Sequence changes in an antibody Fv modelled against YcfA

The target was the bacterial predicted RNA-binding protein YcfA, of the HicA-like mRNA interferase family: MPKLPVVSGAEVVRALERLGFVIVRQRGSHLVMRRGSAGCVVPNHRELKVGTLVGVLKQAGVSIEAFLEALHA

The starting Fv, numbered sequentially along each chain, was: VH: QVQLQQSGAELVRAGSSVKMSCKASGYTSTDYSMNWVKQRPGQGLEWIGYIWPEDGETSYNEKFKGKTTLTVDRSSSTAYMQLRSLTSEDAAVYFCARRDPLGELGGGPYEASWGQGTTLTVSS VL: DIQMTQTTSSLSASLGDRVTISCRASQDIRSYLNWYQQKPDGTVKLLIYYANNLQSGVPSRFSGSGSGTDYSLTISNLEHEDIATYFCQQDYGTHMTFGGGTKLEIK

The two are predicted to dock like this:
Amino acid sequence: MPKLPVVSGAEVVRALERLGFVIVRQRGSHLVMRRGSAGCVVPNHRELKVGTLVGVLKQAGVSIEAFLEALHA
Amino acid sequence: QVQLQQSGAELVRAGSSVKMSCKASGYTSTDYSMNWVKQRPGQGLEWIGYIWPEDGETSYNEKFKGKTTLTVDRSSSTAYMQLRSLTSEDAAVYFCARRDPLGELGGGPYEASWGQGTTLTVSS
Amino acid sequence: DIQMTQTTSSLSASLGDRVTISCRASQDIRSYLNWYQQKPDGTVKLLIYYANNLQSGVPSRFSGSGSGTDYSLTISNLEHEDIATYFCQQDYGTHMTFGGGTKLEIK
Repeated sequence: MPKLPVVSGAEVVRALERLGFVIVRQRGSHLVMRRGSAGCVVPNHRELKVGTLVGVLKQAGVSIEAFLEALHA
Repeated sequence: QVQLQQSGAELVRAGSSVKMSCKASGYTSTDYSMNWVKQRPGQGLEWIGYIWPEDGETSYNEKFKGKTTLTVDRSSSTAYMQLRSLTSEDAAVYFCARRDPLGELGGGPYEASWGQGTTLTVSS
Repeated sequence: DIQMTQTTSSLSASLGDRVTISCRASQDIRSYLNWYQQKPDGTVKLLIYYANNLQSGVPSRFSGSGSGTDYSLTISNLEHEDIATYFCQQDYGTHMTFGGGTKLEIK
């Protein structure tokens, strides 16, 4: 299992946008993103806890490998 | 499949404070906001505010800023609402409710639930 | 904040009837509209989410419709257990806002 990096909410949003997600709603500092029937909620913080990142990726149906590839593109 | 269990009825003197609780149990899901709703006798539902349990972010209905403090204890999966400087206007039933931010998505049960309510009575 | 209006505050109907409860939003809420049932004992249950999706465990005689600013809840084949107050709630914005409620009585 690859080690998850320390990332910001903005970096997560950017990686998910590269994977075809779009922001559809905002609830305070939380951004709701969708890709077709897939969706997730990204806290727009300077640093996401690892558990938070794992939860976002699980919710989105995005593998850690796909996320890391999109993050470093 | 989250179940919300609220603390019991409260009888509290005007001018003092009260803190009520909402404990979540059941299937673990993505972090959702915990919302609080007020209902006075014979009245409709009035949103108070939310807290995101994971990061503690709050947002309040302007009417309740200064009246209300929302907190969470993540280790016990319990959210709290404190009401201060109680008056007869605060006598109501208070509900907690989880709000599913993805509500249009299929594939599993829509995760939203309401607690049973906590009745607050304020004495002179 | 987005205002939610239920112009009918109470309804009286007979067992077996079909009733429709209307709800209007002050702006387009993109079908992010929920319907709730509050029983006389005060318990609140979600019936419909995203305008027309039936919540698990809710009888199929309940249905939702509408889009944009105009939404409806329909209850077919009324049963005694349907005595309740019904609220719409917009789920589009940061804040939750509710319609004023429609109380259903069975005569």

Every structure and binding effect described here was predicted by computation rather than measured.

The first mutant combined light-chain p.Tyr32Arg and p.Asp91Tyr, and its predicted binding was weaker than that of the starting design, which remained the baseline. Tyr32 had rested against target Arg25, while Asp91 had formed a salt bridge with target Arg27 and backbone hydrogen bonds to both arginines. The mutant could not be placed reliably. Adding a positive charge and removing a negative one beside these arginines was plausibly unfavorable, although the changes were not separated.

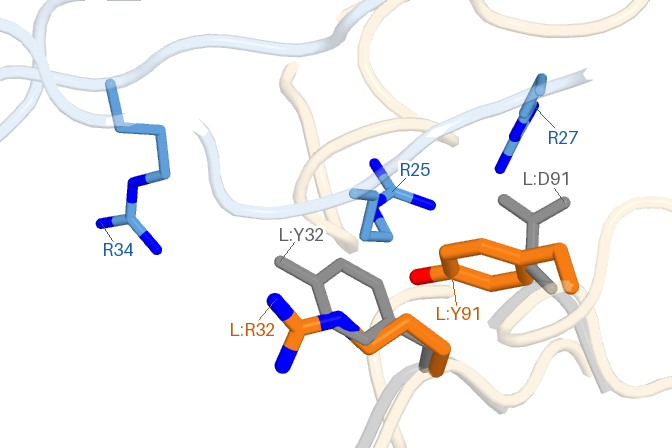
Light-chain p.Tyr32Arg and p.Asp91Tyr overlaid on the earlier pose near target Arg25, Arg27 and Arg34, with old side chains gray, new ones orange and target residues blue. These views use one predicted model apiece and draw its polar contacts as dashes; a bond that most other predictions lack is treated as absent in the text.

Light-chain p.Tyr92Trp with p.Thr94Asp had a positive predicted effect and became the baseline. In CDR-L3, Trp92 lay against target Arg25, which tyrosine had only grazed. Asp94 stayed against target Arg27 but lost threonine's hydrogen bond to the backbone of target Gln26. The pose shifted, and heavy-chain Leu102 gained a backbone hydrogen bond to Arg25. A broader ring and an added negative charge could each have suited this arginine-rich strand.

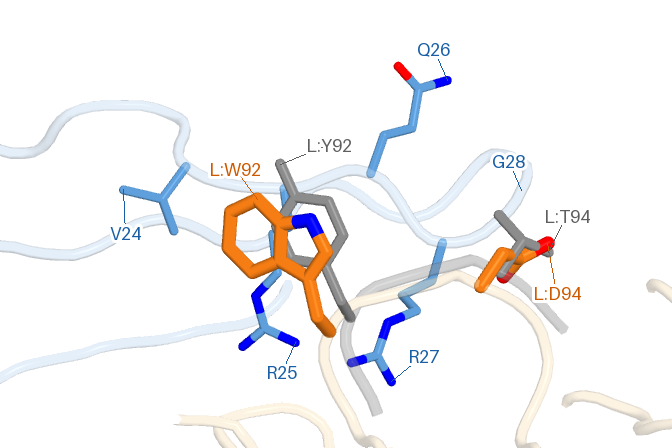
Light-chain p.Tyr92Trp and p.Thr94Asp beside target Val24 to Gly28.

With heavy-chain p.Trp52Leu, predicted binding was far weaker. The CDR-H2 tryptophan had lain against target His30, and no dependable pose emerged without it. Leucine, although hydrophobic, probably could not replace the flat indole surface.

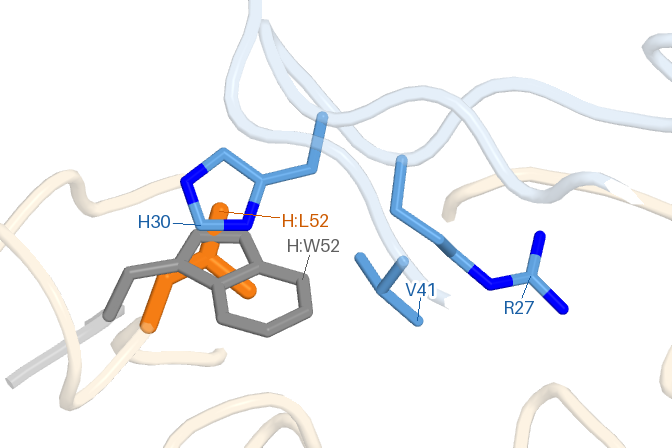
Heavy-chain p.Trp52Leu near target Arg27, His30 and Val41.

Heavy-chain p.Leu102Phe with light-chain p.Gly93Ala left predicted binding essentially unchanged, and neither was retained. In CDR-H3, Phe102 kept leucine's contacts with target Arg25, Gly39 and Cys40 and also reached target Val32, Arg34 and Gln59. Ala93 formed a backbone hydrogen bond to target Arg27, which glycine had scarcely reached. These added contacts brought no evident advantage.

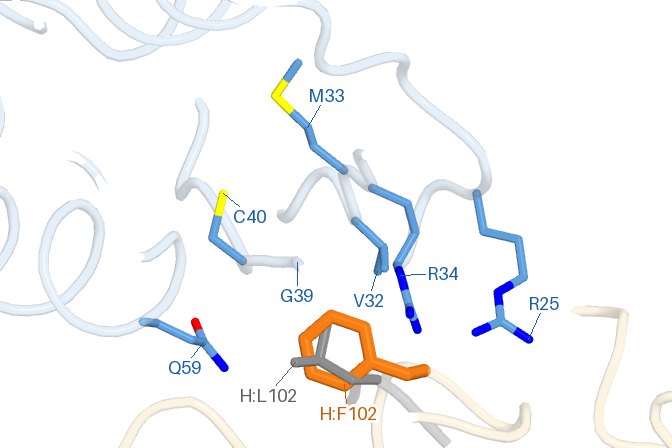
Heavy-chain p.Leu102Phe among target Arg25, Val32, Arg34, Gly39, Cys40 and Gln59.

The predicted effect of heavy-chain p.Asp55Glu with p.Pro101Arg was negative. Glu55 still touched target His45 but lacked aspartate's hydrogen bonds to it and to target His30. Arg101 reached target Pro43 and bonded to the backbone of target Val41, but lost proline's backbone hydrogen bond to target Arg25. In the shifted pose, heavy-chain Glu54 and Glu57 lost hydrogen bonds to target Thr52 and His30, respectively. Disturbing this polar network may have outweighed the gains, which included a salt bridge from Glu54 to target Lys49.

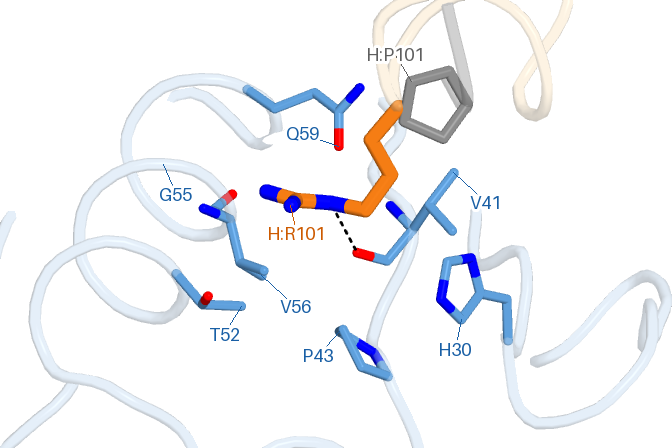
Heavy-chain p.Pro101Arg near target His30, Val41 and Pro43, with the old binder overlaid on the new pose.

Heavy-chain p.Asp31Glu with p.Gly106Tyr was about neutral in predicted effect and was set aside. Asp31, in CDR-H1, had brushed target Val56 and Gln59, whereas Glu31 made no lasting contact. Tyr106 met target Arg34, where glycine had only skimmed target Ser37. The changes may have been individually minor or may have offset each other.

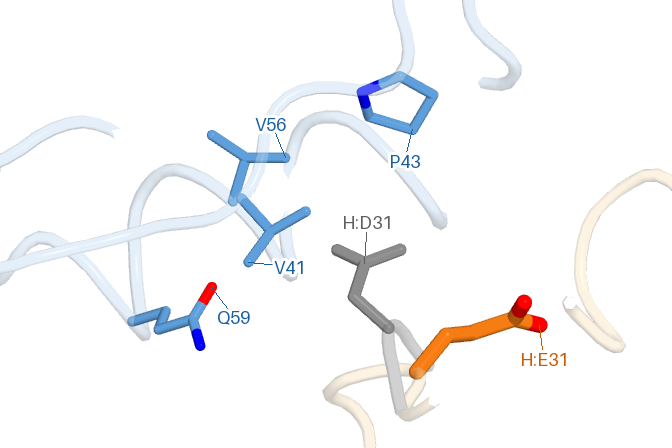
Heavy-chain p.Asp31Glu near target Val41, Pro43, Val56 and Gln59.

Predicted binding became weaker with light-chain p.Trp92Pro. Proline made a backbone hydrogen bond to target Arg25 but gave up the ring's contact with it. Heavy-chain Pro101, Leu102 and Glu104 also lost contacts with target Val41, Arg25 and Arg34, respectively, suggesting that the tryptophan had helped to seat CDR-H3.

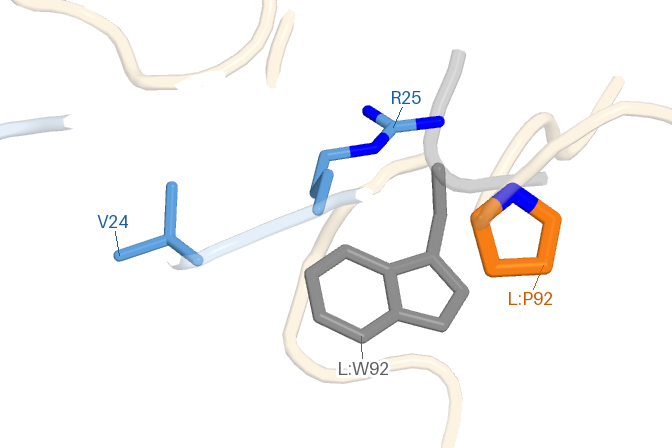
Light-chain p.Trp92Pro beside target Val24 and Arg25.

Heavy-chain p.Tyr32Lys with p.Glu104Gln had a negative predicted effect. Position 32 remained in marginal contact with target Gln59. Glu104 had formed salt bridges with target Arg25 and Arg34, whereas neutral Gln104 held no stable contact, and the Fv adopted a different pose. Lost charge pairing was a likely cause, although the lysine may have contributed.

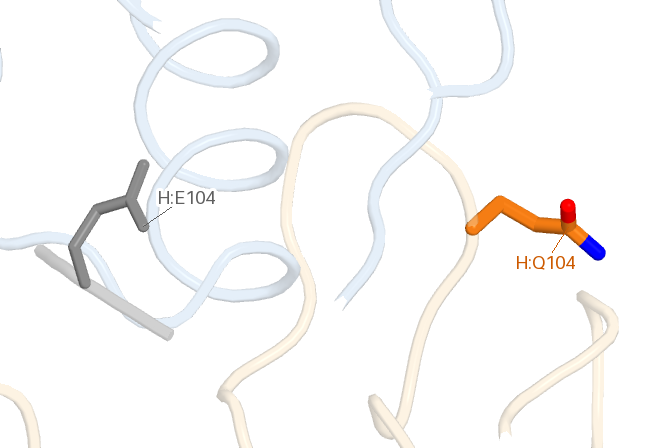
Heavy-chain p.Glu104Gln, with the old binder overlaid on the new pose and no target residue close enough to draw.

Heavy-chain p.Arg99Tyr made little difference to predicted binding and was not kept. It removed a positive charge close to target Arg27, and the tyrosine only grazed target Arg25. Light-chain Asp91 gained a salt bridge with Arg25, but heavy-chain Pro101 and Leu102 lost contacts with target Val41 and Arg25, perhaps cancelling any relief from repulsion.

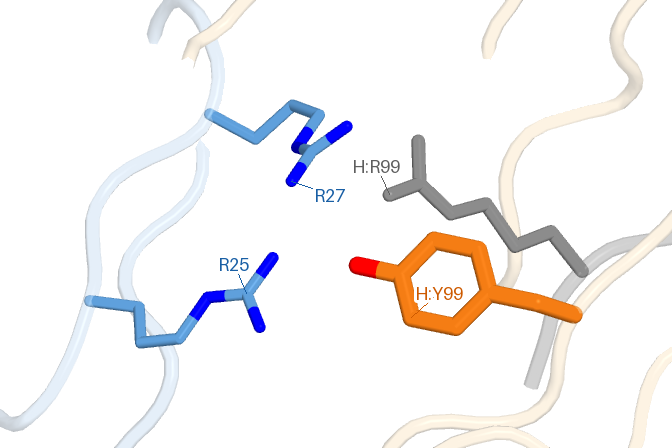
Heavy-chain p.Arg99Tyr near target Arg25 and Arg27.

For heavy-chain p.Trp52Thr, the predicted effect was strongly negative. The ring that had contacted target His30 was gone, and the complex could not be modelled with confidence. Since neither leucine nor the smaller, polar threonine could substitute, the site appeared to need a large aromatic face.

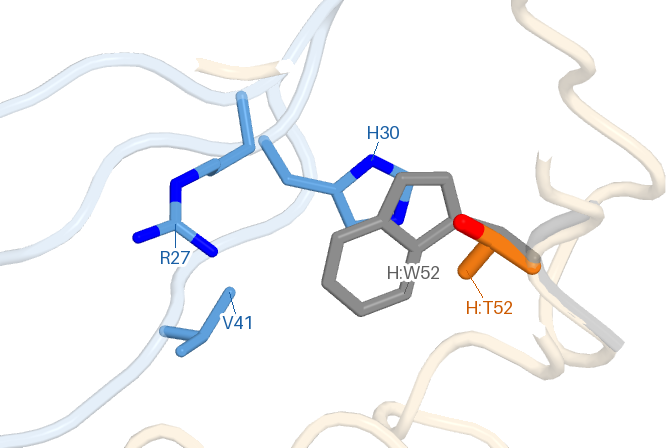
Heavy-chain p.Trp52Thr overlaid on the earlier pose near target Arg27, His30 and Val41.

Heavy-chain p.Asp31Leu gave stronger predicted binding and was adopted as the baseline. Where aspartate had made only glancing contacts, leucine settled against target Pro43 and Val56. This nonpolar patch presumably suited a hydrocarbon side chain better than either acid tried there. Heavy-chain Trp52, Glu54 and Leu105 gained contacts with target Arg27, His30 and Arg34, respectively, although heavy-chain Leu102 lost its backbone hydrogen bond to target Arg25.

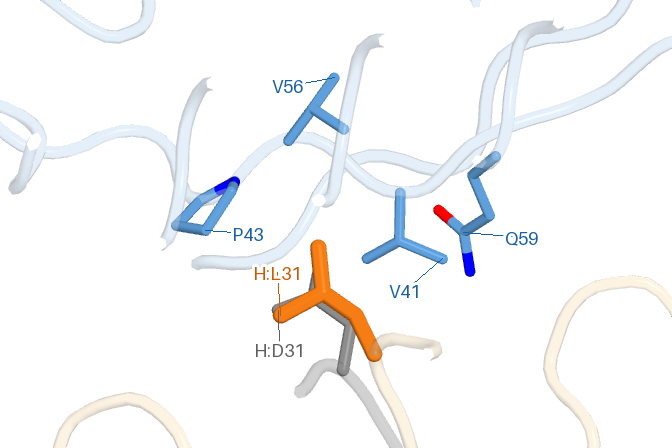
Heavy-chain p.Asp31Leu near target Val41, Pro43, Val56 and Gln59.

Heavy-chain p.Leu102Asp with light-chain p.Tyr32Phe had a positive predicted effect, and both were carried forward. Leu102 had lain against target Gly39, Cys40 and Gln59. Asp102 instead contacted target Val32, formed a salt bridge with target Arg34 and made a backbone hydrogen bond to target Arg25. Phe32 preserved tyrosine's contact with Arg25. Heavy-chain Pro101 and light-chain Trp92 gained backbone hydrogen bonds to target Arg27 and Arg25, respectively. The new charge pair may have drawn CDR-H3 into a closer fit.

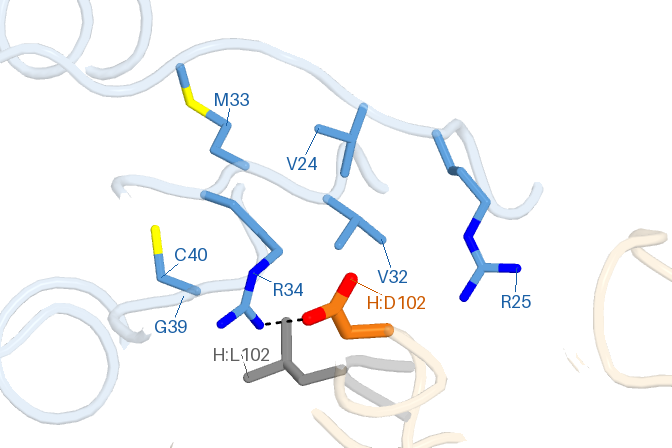
Heavy-chain p.Leu102Asp among target Arg25, Val32, Arg34, Gly39 and Cys40.

Light-chain p.Asp91Tyr with p.Gly93Leu made predicted binding much weaker. Asp91 had formed backbone hydrogen bonds to target Arg25 and Arg27, and Gly93 to Arg27. No reliable pose was found, perhaps because bulkier side chains obstructed the close approach of CDR-L3. Both mutants carrying Tyr91 had lost a dependable pose, but that change was never tested alone.

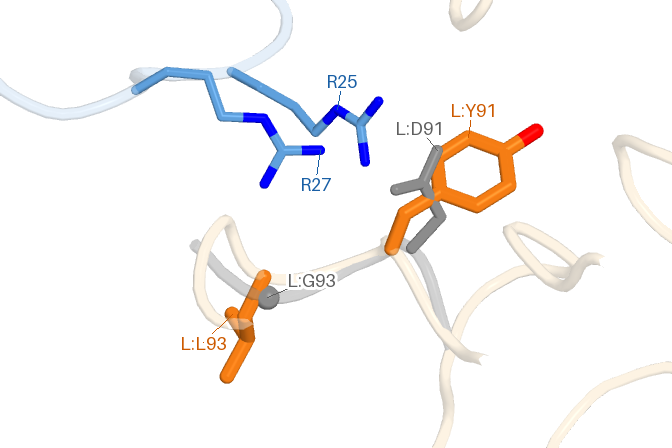
Light-chain p.Asp91Tyr and p.Gly93Leu overlaid on the earlier pose beside target Arg25 and Arg27.

The reversion heavy-chain p.Asp102Leu had a negative predicted effect. Leucine returned to target Gly39, Cys40 and Gln59, giving up the salt bridge with target Arg34 and the backbone hydrogen bond to target Arg25. The bonds recently gained by heavy-chain Pro101 and light-chain Trp92 also disappeared. Because light-chain Phe32 was still present, this comparison isolated the benefit of aspartate.

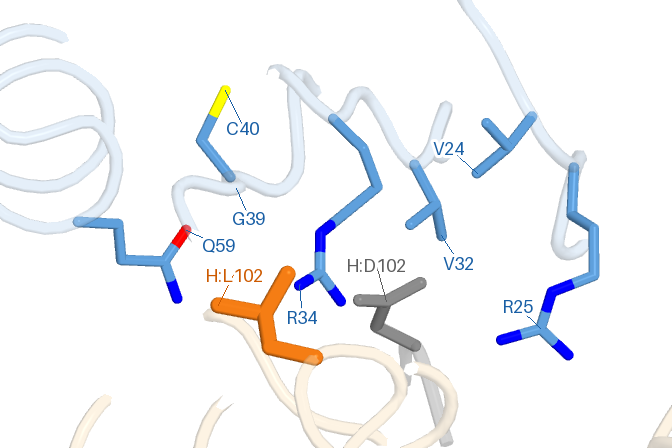
Heavy-chain p.Asp102Leu among target Arg25, Val32, Arg34, Gly39, Cys40 and Gln59.

Predicted binding stayed about level with light-chain p.Met96Leu, and methionine was retained. Neither residue touched the target consistently, which probably explained the tolerance of this conservative change.

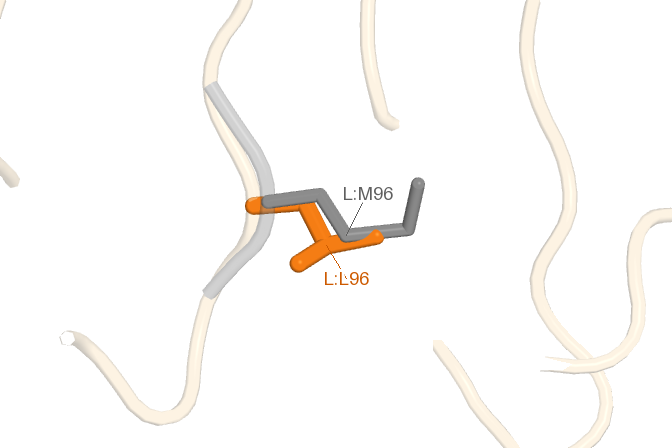
Light-chain p.Met96Leu, with no target residue close enough to draw.

Heavy-chain p.Ser33Thr yielded weaker predicted binding. Neither side chain made sustained contact with the target, so direct contacts did not explain the result. Heavy-chain Asp102 lost its backbone hydrogen bond to target Arg25, hinting at an indirect effect of the added methyl group.

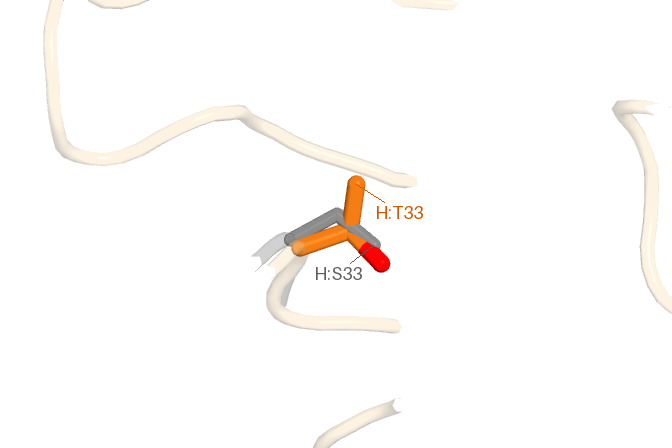
Heavy-chain p.Ser33Thr, with no target residue close enough to draw.

The best design overall carried heavy-chain p.Asp31Leu and p.Leu102Asp with light-chain p.Tyr32Phe, p.Tyr92Trp and p.Thr94Asp. Its interface was modelled with confidence, and its predicted binding was far stronger than at the start. Its sequence was: VH: QVQLQQSGAELVRAGSSVKMSCKASGYTSTLYSMNWVKQRPGQGLEWIGYIWPEDGETSYNEKFKGKTTLTVDRSSSTAYMQLRSLTSEDAAVYFCARRDPDGELGGGPYEASWGQGTTLTVSS VL: DIQMTQTTSSLSASLGDRVTISCRASQDIRSFLNWYQQKPDGTVKLLIYYANNLQSGVPSRFSGSGSGTDYSLTISNLEHEDIATYFCQQDWGDHMTFGGGTKLEIK

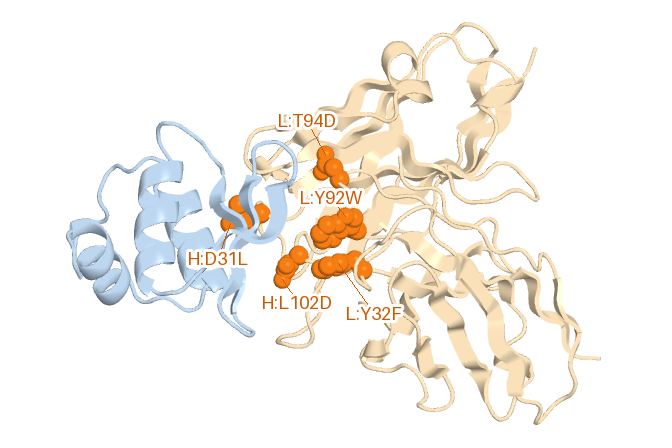
The final complex, with the target pale blue, the Fv pale orange and side chains differing from the start shown as orange spheres.

Taken together, the predictions favored a binder that met the target's arginines with rings, acids and backbone hydrogen bonds. Aromatic residues at light-chain 32 and 92 covered target Arg25, light-chain Asp91 and Gly93 bonded to the Arg25–Arg27 stretch, and heavy-chain Asp102 paired with target Arg34. Around target His30 and His45, the predictions favored heavy-chain Trp52 flanked by hydrogen-bonding Glu54, Asp55 and Glu57. The nonpolar patch at target Pro43 and Val56 called for a hydrophobic side chain such as heavy-chain Leu31.

The predictions argued most clearly against shrinking heavy-chain Trp52, and also against proline at light-chain 92, leucine at heavy-chain 102 and threonine at heavy-chain 33. Less certainly, since these changes came in pairs, they disfavored bulky residues at light-chain 91 and 93, neutralizing heavy-chain Glu104, lengthening heavy-chain Asp55 and adding positive charge at the interface.